The site on this bacterial Peptidase C39 domain-containing protein posed a problem of mixed chemistry. Its strands presented tryptophan, tyrosine and histidine rings, with acidic and basic side chains interspersed around them. An antibody Fv had to cover the rings while finding partners for charges of both signs.

Target sequence: MNVTYIHEPTDLQCGQAVLAMVLGLPVAQVAEDLQNDRETDLKEMKSYLRAHGAWVSDVRVQVTEKSSLPPVCMLSLETPRCWHWSLYCDGTFYDPEHGVLDDFPDSARRYYWEIRL

Starting Fv: VH: QVQLQQSGPRLVRPSQTLSLTCAISGDLEDDPFLLFSWIRQSPSRGLEWLGRTDLEDPSFNDYAVSVKSRITVNPDTSRNQFTLQLNSVTPEDTALYYCARVRQGHGSPPHWLFDYWGQGTLVTVSS VL: QSALTQPASVSGSPGQSITISCTGTSSDIGGYNYVNWYQQHPDKAPKVLLYEVNRRASGVSSRFSGSKSGNTASLTISGLQAEDQADYHCSSLSDDDPAVFGGGTKLTVL

Co-folded model of the target and the binder:
């Protein structure tokens, strides 16, 4: 899976940016399709991915170490500012706020859902 | 489609402990958190938040200042339920008690929406 | 004491539009876009109608709409129906709390 990095257009749109990166869509199209240009919840994330043919795991998995991550997953991260959606793909974090990273953004609790295209 | 089912006694004597249970069923996969609250309602005070629990991590429990010294909310993940204990009750604790799920989104500071509610339990504190 | 001020009652006739106000301060409604509205029929639990000022919960009729201006949020019900007779509660994010409530408004449909 090749990811083209997308920075969140606003502080509220980390979810739309993750969906856009996974599916190769413009963020504006994701926001229009969801009818939501603000904060997103887990149901929106899963339903959108599944409607576009992705498999997404059902149950969250708590994680502390990068080595425990599946090849592709979306992340829910407890950052100092907010709970935050992020993307992991093949060793690289594509974080809508913090950029392309080699490790988790600064975060306390961390959950993931595996994605398969 | 989360369902919350309440149980517990409807009459409690002053100075005793009010104890209620909320059982959770349905699909909980729409929120990475498992946050639930107790809220009460009276004619004089309207809706009043009492306390919140995280079913998987009670270290994130939080309580309203007005009841903080008397309240405990206990999660029981193995039974998919949580309880309210309110000690040393007085007639002013007479109210309709609800449990509710707390939902929050991603990208903004924490804020609470109570999107699923139990059926309510009227508790009378009478001497 | 409620942190937010709502009228105690409002009334209207079938087919009319009515508006219920919820007034706070710059530390809650004025400072944030996180106002929620709950409908509560007699002897029933509240249910969410609107959240984030103007977003409708799933299954909620488009007759229900929300707005805010300054420190006042508003719930508008168009095409009033008998089944809309209920209590309506607002809540908001505030500087001190994730949620503060209004005192509630009883809507009567005549």
């Amino acid at each position: 899976m090749n990811v083209t990095y997308i920075h969140e257009p606003t502080d509220l749109q980390c979810g739309q940016a993750v969906l856009a990166m996974v599916l190769g869509l413009p963020v504006a199209q994701v926001a229009e399709d969801l009818q939501n240009d603000r904060e997103t919840d887990l149901k929106e994330m899963k339903s959108y991915l599944r409607a576009h043919g992705a498999w997404v795991s059902d149950v969250r998995v708590q994680v502390t170490e990068k080595s425990s991550l599946p090849p592709v997953c979306m992340l829910s991260l407890e950052t100092p500012r907010c709970w935050h959606w992020s993307l992991y793909c093949d060793g690289t974090f594509y974080d809508p706020e913090h950029g392309v990273l080699d490790d988790f953004p600064d975060s306390a609790r961390r959950y993931y859902w595996e994605i398969r295209l | 489609q989360v369902q919350l089912q309440q149980s517990g006694p409807r009459l409690v004597r002053p100075s005793q402990t009010l104890s209620l249970t909320c059982a959770i069923s349905g699909d909980l996969e729409d929120d990475p958190f498992l946050l639930f609250s107790w809220i009460r309602q009276s004619p004089s005070r309207g809706l009043e938040w009492l306390g919140r629990t995280d079913l998987e991590d009670p270290s994130f429990n939080d309580y309203a200042v007005s009841v903080k010294s008397r309240i405990t909310v206990n999660p029981d993940t193995s039974r998919n339920q949580f309880t309210l204990q309110l000690n040393s009750v007085t007639p002013e604790d007479t109210a309709l008690y609800y449990c509710a799920r707390v939902r929050q989104g991603h990208g903004s500071p924490p804020h609470w929406l109570f999107d699923y509610w139990g059926q309510g339990t009227l508790v009378t504190v009478s001497s | 004491q409620s942190a937010l001020t709502q009228p105690a009652s409002v009334s209207g006739s079938p087919g009319q539009s009515i508006t219920i106000s919820c007034t706070g301060t710059s530390s809650d409604i004025g400072g944030y876009n996180y106002v929620n509205w709950y409908q509560q029929h007699p002897d029933k639990a509240p249910k969410v109608l609107l959240y984030e000022v103007n977003r409708r919960a799933s299954g909620v009729s488009s007759r229900f709409s929300g707005s805010k201006s300054g420190n006042t949020a508003s719930l508008t019900i168009s095409g009033l129906q008998a089944e809309d007779q209920a209590d309506y509660h607002c809540s908001s994010l505030s500087d001190d709390d994730p949620a503060v409530f209004g005192g509630g408004t009883k809507l009567t449909v005549l």

All structures and binding effects described here were computed, and none was measured. Residues are numbered sequentially along each chain, not by an antibody scheme.

In the starting model, CDR-H3 lay against target W83 to W85, CDR-H1 and CDR-H2 reached target R60 and R109, and CDR-L2 met target R38 and E39. Each round modified the reference, meaning the best design so far, initially this one.

## Round 1: CDR-H2 and CDR-H3

With three heavy-chain changes applied, E to Q at position 56, S to F at position 108 and H to K at position 111, predicted binding was reduced. Q56 kept a hydrogen bond to target R60 in place of a salt bridge. F108 gave up the serine's hydrogen bond to target E39, lying against R81 and C82 and bonding backbone to backbone with D11, while K111 formed a salt bridge with target E39.

Elsewhere, heavy-chain R103, H106 and G107 lost polar links to target D41, T40 and R81. That disturbance may have outweighed the gains, although no single change could be blamed.

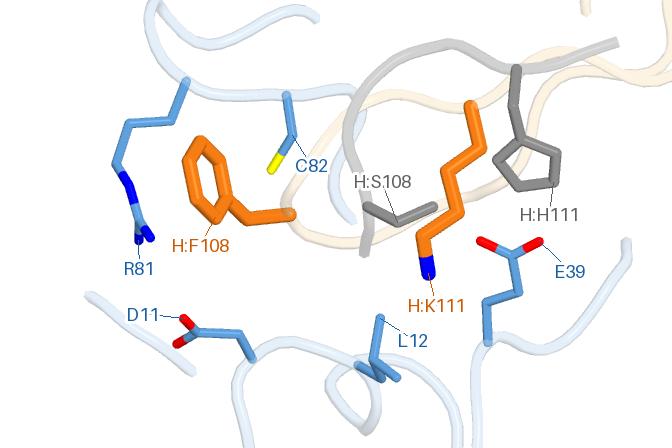
Heavy-chain S to F at position 108 and H to K at position 111, with old side chains gray, new ones orange, and target D11, E39, R81 and C82 blue. The close-ups each come from a single predicted structure, whose polar contacts are dashed; the discussion ignores those that don't recur across predictions.

## Round 2: Heavy-chain position 107

This round examined G to R at heavy-chain position 107, in CDR-H3, and modelled binding was diminished by it. The main-chain hydrogen bond with target W83 survived, but the one to R81 disappeared, and the arginine found no partner. Glycine probably suited this spot through its small size and backbone freedom.

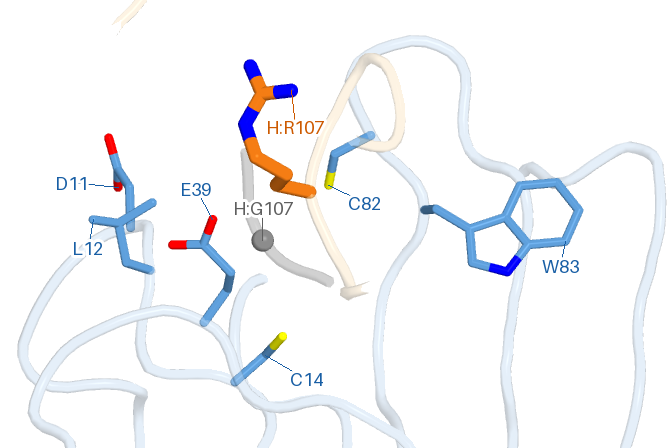
Heavy-chain G to R at position 107, with target D11, L12, C14, E39, C82 and W83.

## Round 3: Charged residues on both chains

The variant combining heavy-chain D to T at position 30 and D to S at position 54 with light-chain R to E at position 55 looked like a far worse binder than the reference in the prediction. Previously, heavy-chain D30 had rested against target K43, heavy-chain D54 had paired with target R109, and light-chain R55 with target E44. The variant could not be placed reliably on the target. Removing the charges behind those salt bridges was a plausible cause, but the changes were not separated.

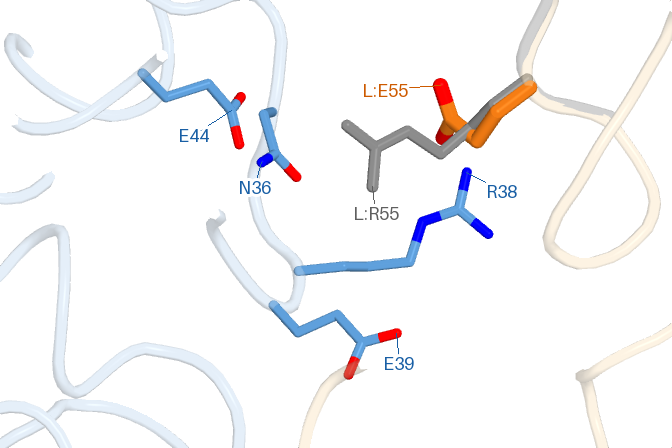
Light-chain R to E at position 55, overlaid on the earlier design's pose beside target N36, R38, E39 and E44.

## Round 4: CDR-H1, CDR-H3 and CDR-L2

For heavy-chain D to A at position 30 and S to T at position 108, together with light-chain E to R at position 52, the computed verdict was detrimental. A30 left target K43 and only grazed L42, while T108 touched target E39 without the serine's hydrogen bond.

Light-chain R52 gained a salt bridge to target E39 but set a positive charge beside target R38, formerly the glutamate's partner. Hydrogen bonds from light-chain N54 to R38 and heavy-chain H111 to E39 also went. Trading partners on this target loop may have been part of the cost.

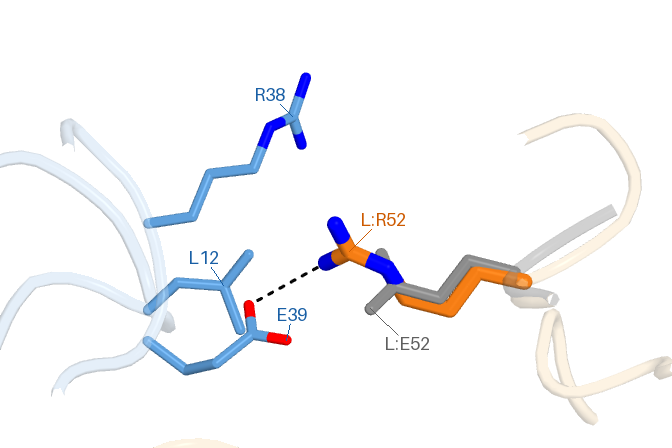
Light-chain E to R at position 52 near target L12, R38 and E39, with the old binder superimposed on the new pose.

## Round 5: Heavy-chain position 105

With G to A at heavy-chain position 105, predicted binding was roughly maintained, and the reference stayed. This CDR-H3 glycine had skimmed target E39, T40 and W83, and the added methyl settled against E39. Heavy-chain Q104 and S108 gained packing on target W83 and E39, while light-chain E52 lost its own on E39. The site apparently had room for a side chain but gained little from a methyl.

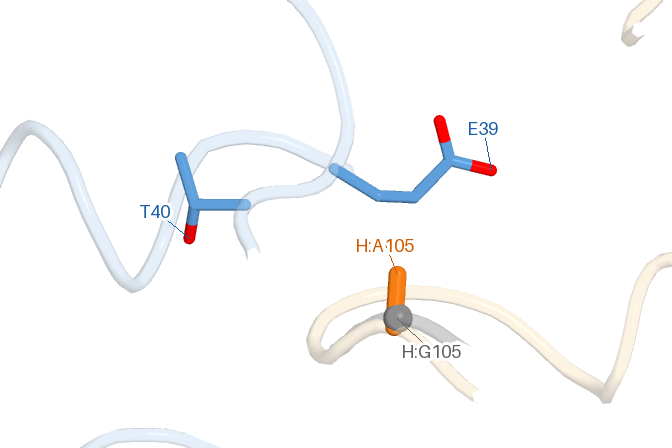
Heavy-chain G to A at position 105, beside target E39 and T40.

## Round 6: Heavy-chain position 60

Next came F to R at heavy-chain position 60, in CDR-H2, which enhanced modelled binding. The phenylalanine had simply leaned on target R109. Arginine preserved that contact and added a salt bridge to target E78, while heavy-chain E56 gained a hydrogen bond to target Y111. Arginines can lie together despite their like charges, particularly with a carboxylate nearby, so E78 probably made the arrangement worthwhile. This variant became the reference.

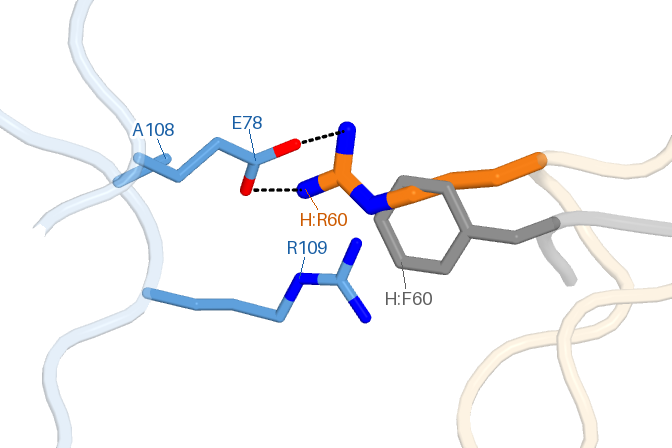
Heavy-chain F to R at position 60, with target E78, A108 and R109.

## Round 7: CDR-H3, CDR-L1 and CDR-L2

The variant carrying heavy-chain H to I at position 106, with light-chain Y to K at position 34 and N to E at position 54, was predicted to bind far worse than the reference. H106 had nestled against target W83, H84 and W85, hydrogen-bonding to S76 and the backbone of T40. On the light chain, N54 had bonded to target R38, whereas Y34 had scarcely reached target L12 and E39.

No trustworthy complex emerged. Isoleucine has neither histidine's ring nor its polar nitrogens, making that change the natural suspect, though it was never tested alone.

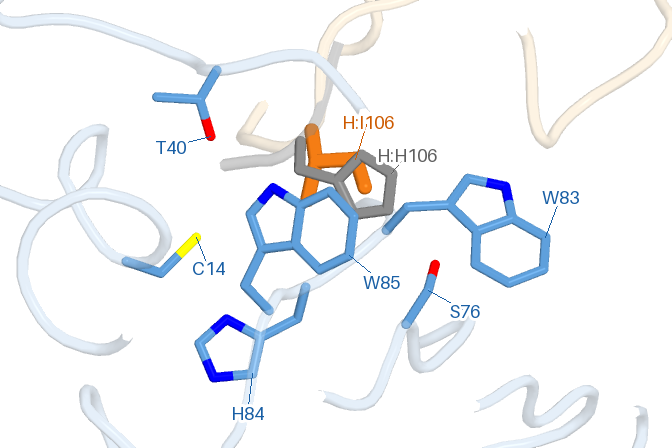
Heavy-chain H to I at position 106, with target T40, S76, W83, H84 and W85.

## Round 8: CDR-H1 and CDR-H3

For the heavy-chain changes E to D at position 29, F to P at position 33 and G to F at position 105, the computed verdict was beneficial. E29 had sat near the like charge of target D58, and the shorter D29 made no lasting contact. P33 retained the packing against target W83, and F105 spread across target E39, T40 and D41.

Target R60 exchanged a hydrogen bond with heavy-chain P32 for one with D30, while heavy-chain D31 came near the like charge of target D41. Better filling and relief near target D58 could both have helped, but the credit belonged to the set, and all three were carried forward.

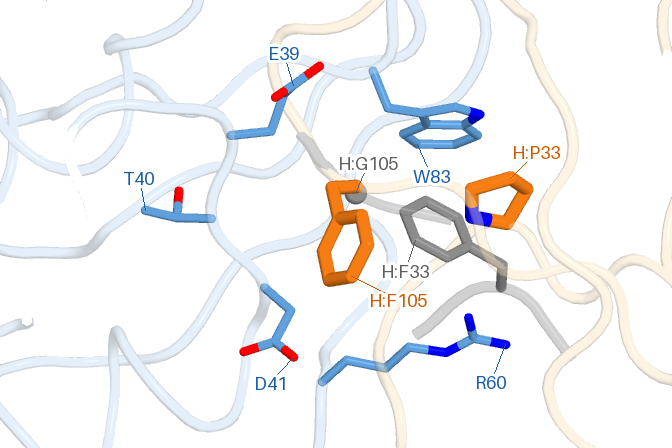
Heavy-chain G to F at position 105 and F to P at position 33, with target E39, T40, D41, R60 and W83.

## Round 9: Heavy-chain position 102

With V to T at heavy-chain position 102, predicted binding was enhanced. Neither residue, at the base of CDR-H3, made a persistent contact with the target. The difference appeared in CDR-H1, where D30 released target R60. Heavy-chain D31 left the vicinity of target D41 to form a salt bridge with target R60, a hydrogen bond with S76 and packing against W113.

Swapping a methyl for a hydroxyl presumably altered how the loops settled, though the contacts did not reveal how. T102 joined the reference.

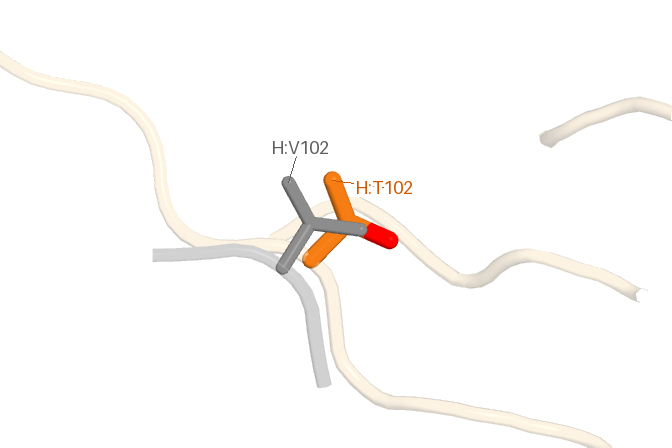
Heavy-chain V to T at position 102, with no target residue near enough to be drawn.

## Round 10: Heavy-chain position 33

Here the change was P to A at heavy-chain position 33, and expected binding was diminished by it. Proline had touched both target W83 and Y111, but alanine reached only W83. Heavy-chain D31 lost its hold on target R60, S76 and W113, and heavy-chain D30 returned to that arginine. The proline ring may have both supplied packing and restrained CDR-H1.

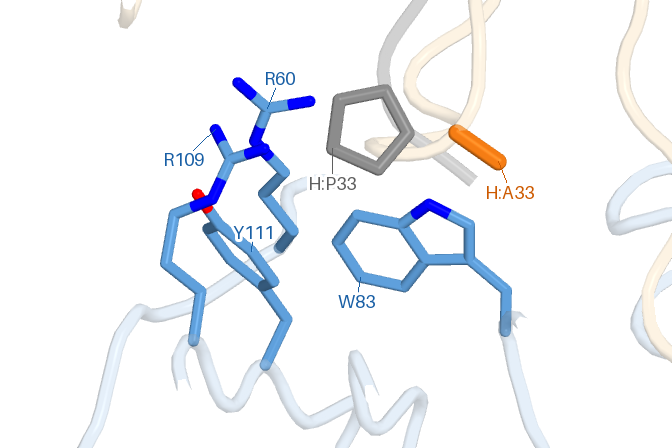
Heavy-chain P to A at position 33, with target R60, W83, R109 and Y111.

## Round 11: Light-chain position 55

The variant with R to G at light-chain position 55 looked like a worse binder than the reference when modelled. By now this CDR-L2 arginine lay along target R38, hydrogen-bonded to N36, and engaged both the backbone and carboxylate of E39. Glycine merely brushed R38, and heavy-chain R103 also lost its salt bridge to target D41. The long side chain's polar contacts seemed worth more than any repulsion from target R38.

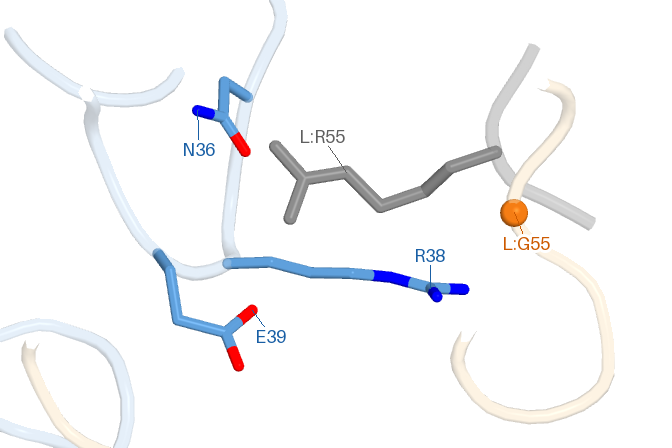
Light-chain R to G at position 55, beside target N36, R38 and E39.

## Round 12: Consecutive CDR-H1 residues

For heavy-chain D to L at position 31, P to I at position 32 and P to D at position 33, the computed verdict was strongly detrimental. L31 lost the aspartate's links to target R60, S76 and W113 and hardly reached L42. D33 kept contact with target W83 but not Y111, and heavy-chain H106 lost its hydrogen bond to target W85.

New contacts from I32 to target R60 and W85, and from heavy-chain D30 to target K46, did not compensate. Moving the carboxylate from its polar partners to an aromatic surface probably hurt, as might losing both prolines.

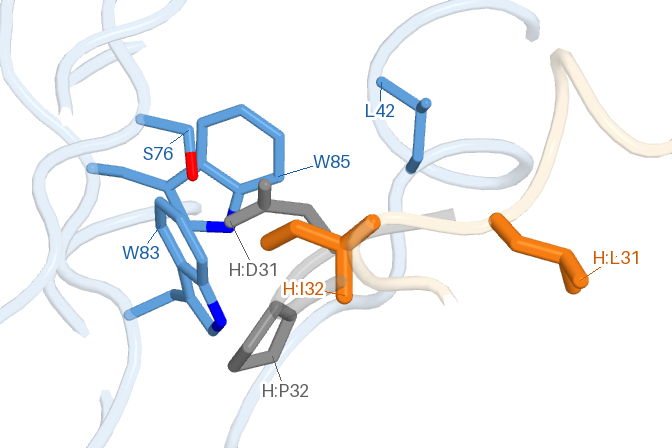
Heavy-chain D to L at position 31 and P to I at position 32 near target L42, S76, W83 and W85, with the old binder superimposed on the new pose.

## Round 13: Heavy-chain position 110

With P to T at heavy-chain position 110, predicted binding was reduced. The proline had only glanced off target R81, and threonine made no consistent contact. Heavy-chain S108 switched its hydrogen bond from target R81 to E39, heavy-chain H106 lost its bond to target W85, and heavy-chain P33 left target Y111. These shifts suggested that the proline mattered mainly for the shape of CDR-H3.

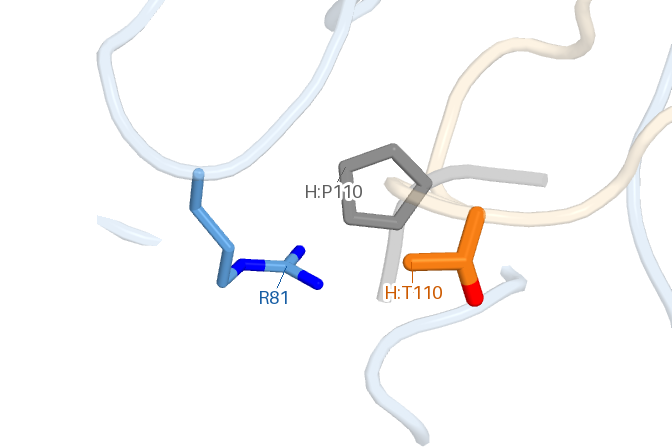
Heavy-chain P to T at position 110, near target R81.

## Round 14: Light-chain position 55 revisited

This round examined R to H at light-chain position 55, and modelled binding was diminished by it. Histidine still rested on target R38 but made none of the arginine's polar links to N36 and E39, and heavy-chain H111 also lost its bond to E39. Histidine is shorter and mostly neutral, so this result, like the glycine one, pointed to a need for reach and positive charge.

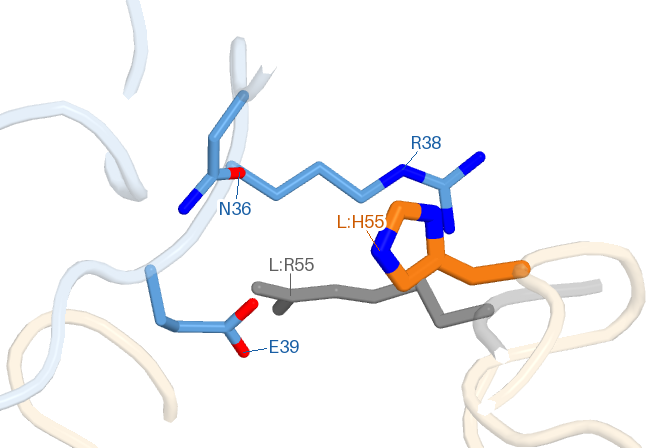
Light-chain R to H at position 55, beside target N36, R38 and E39.

## The resulting design

The best design came from round 9 and was predicted to bind far better than the start, with a confidently modelled interface. Its changes were all on the heavy chain: E to D at position 29, F to P at position 33, F to R at position 60, V to T at position 102 and G to F at position 105.

Final Fv: VH: QVQLQQSGPRLVRPSQTLSLTCAISGDLDDDPPLLFSWIRQSPSRGLEWLGRTDLEDPSRNDYAVSVKSRITVNPDTSRNQFTLQLNSVTPEDTALYYCARTRQFHGSPPHWLFDYWGQGTLVTVSS VL: QSALTQPASVSGSPGQSITISCTGTSSDIGGYNYVNWYQQHPDKAPKVLLYEVNRRASGVSSRFSGSKSGNTASLTISGLQAEDQADYHCSSLSDDDPAVFGGGTKLTVL

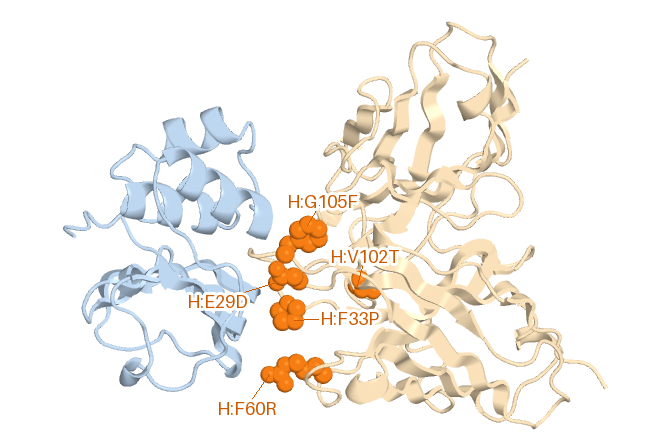
The whole final complex, with the target pale blue, the binder pale orange and side chains differing from the start as orange spheres.

The predictions favored polar side chains matched to specific partners around the target's aromatic strands. Single changes supported arginine at heavy-chain position 60, facing target E78, and at light-chain position 55, facing target N36 and E39. They also supported heavy-chain P33, T102, G107 and P110, probably for loop shape.

With less direct evidence, the models favored a polar ring at heavy-chain position 106 against target W83 to W85, and accommodated a bulky aromatic at 105. They placed carboxylates at heavy-chain positions 31 and 56 for target R60, heavy-chain 54 for target R109, and light-chain 52 for target R38, with heavy-chain R103 answering target D41. They weighed against stripping or reversing paired charges, putting bulk at heavy-chain position 107, and replacing loop prolines, even one that scarcely met the target.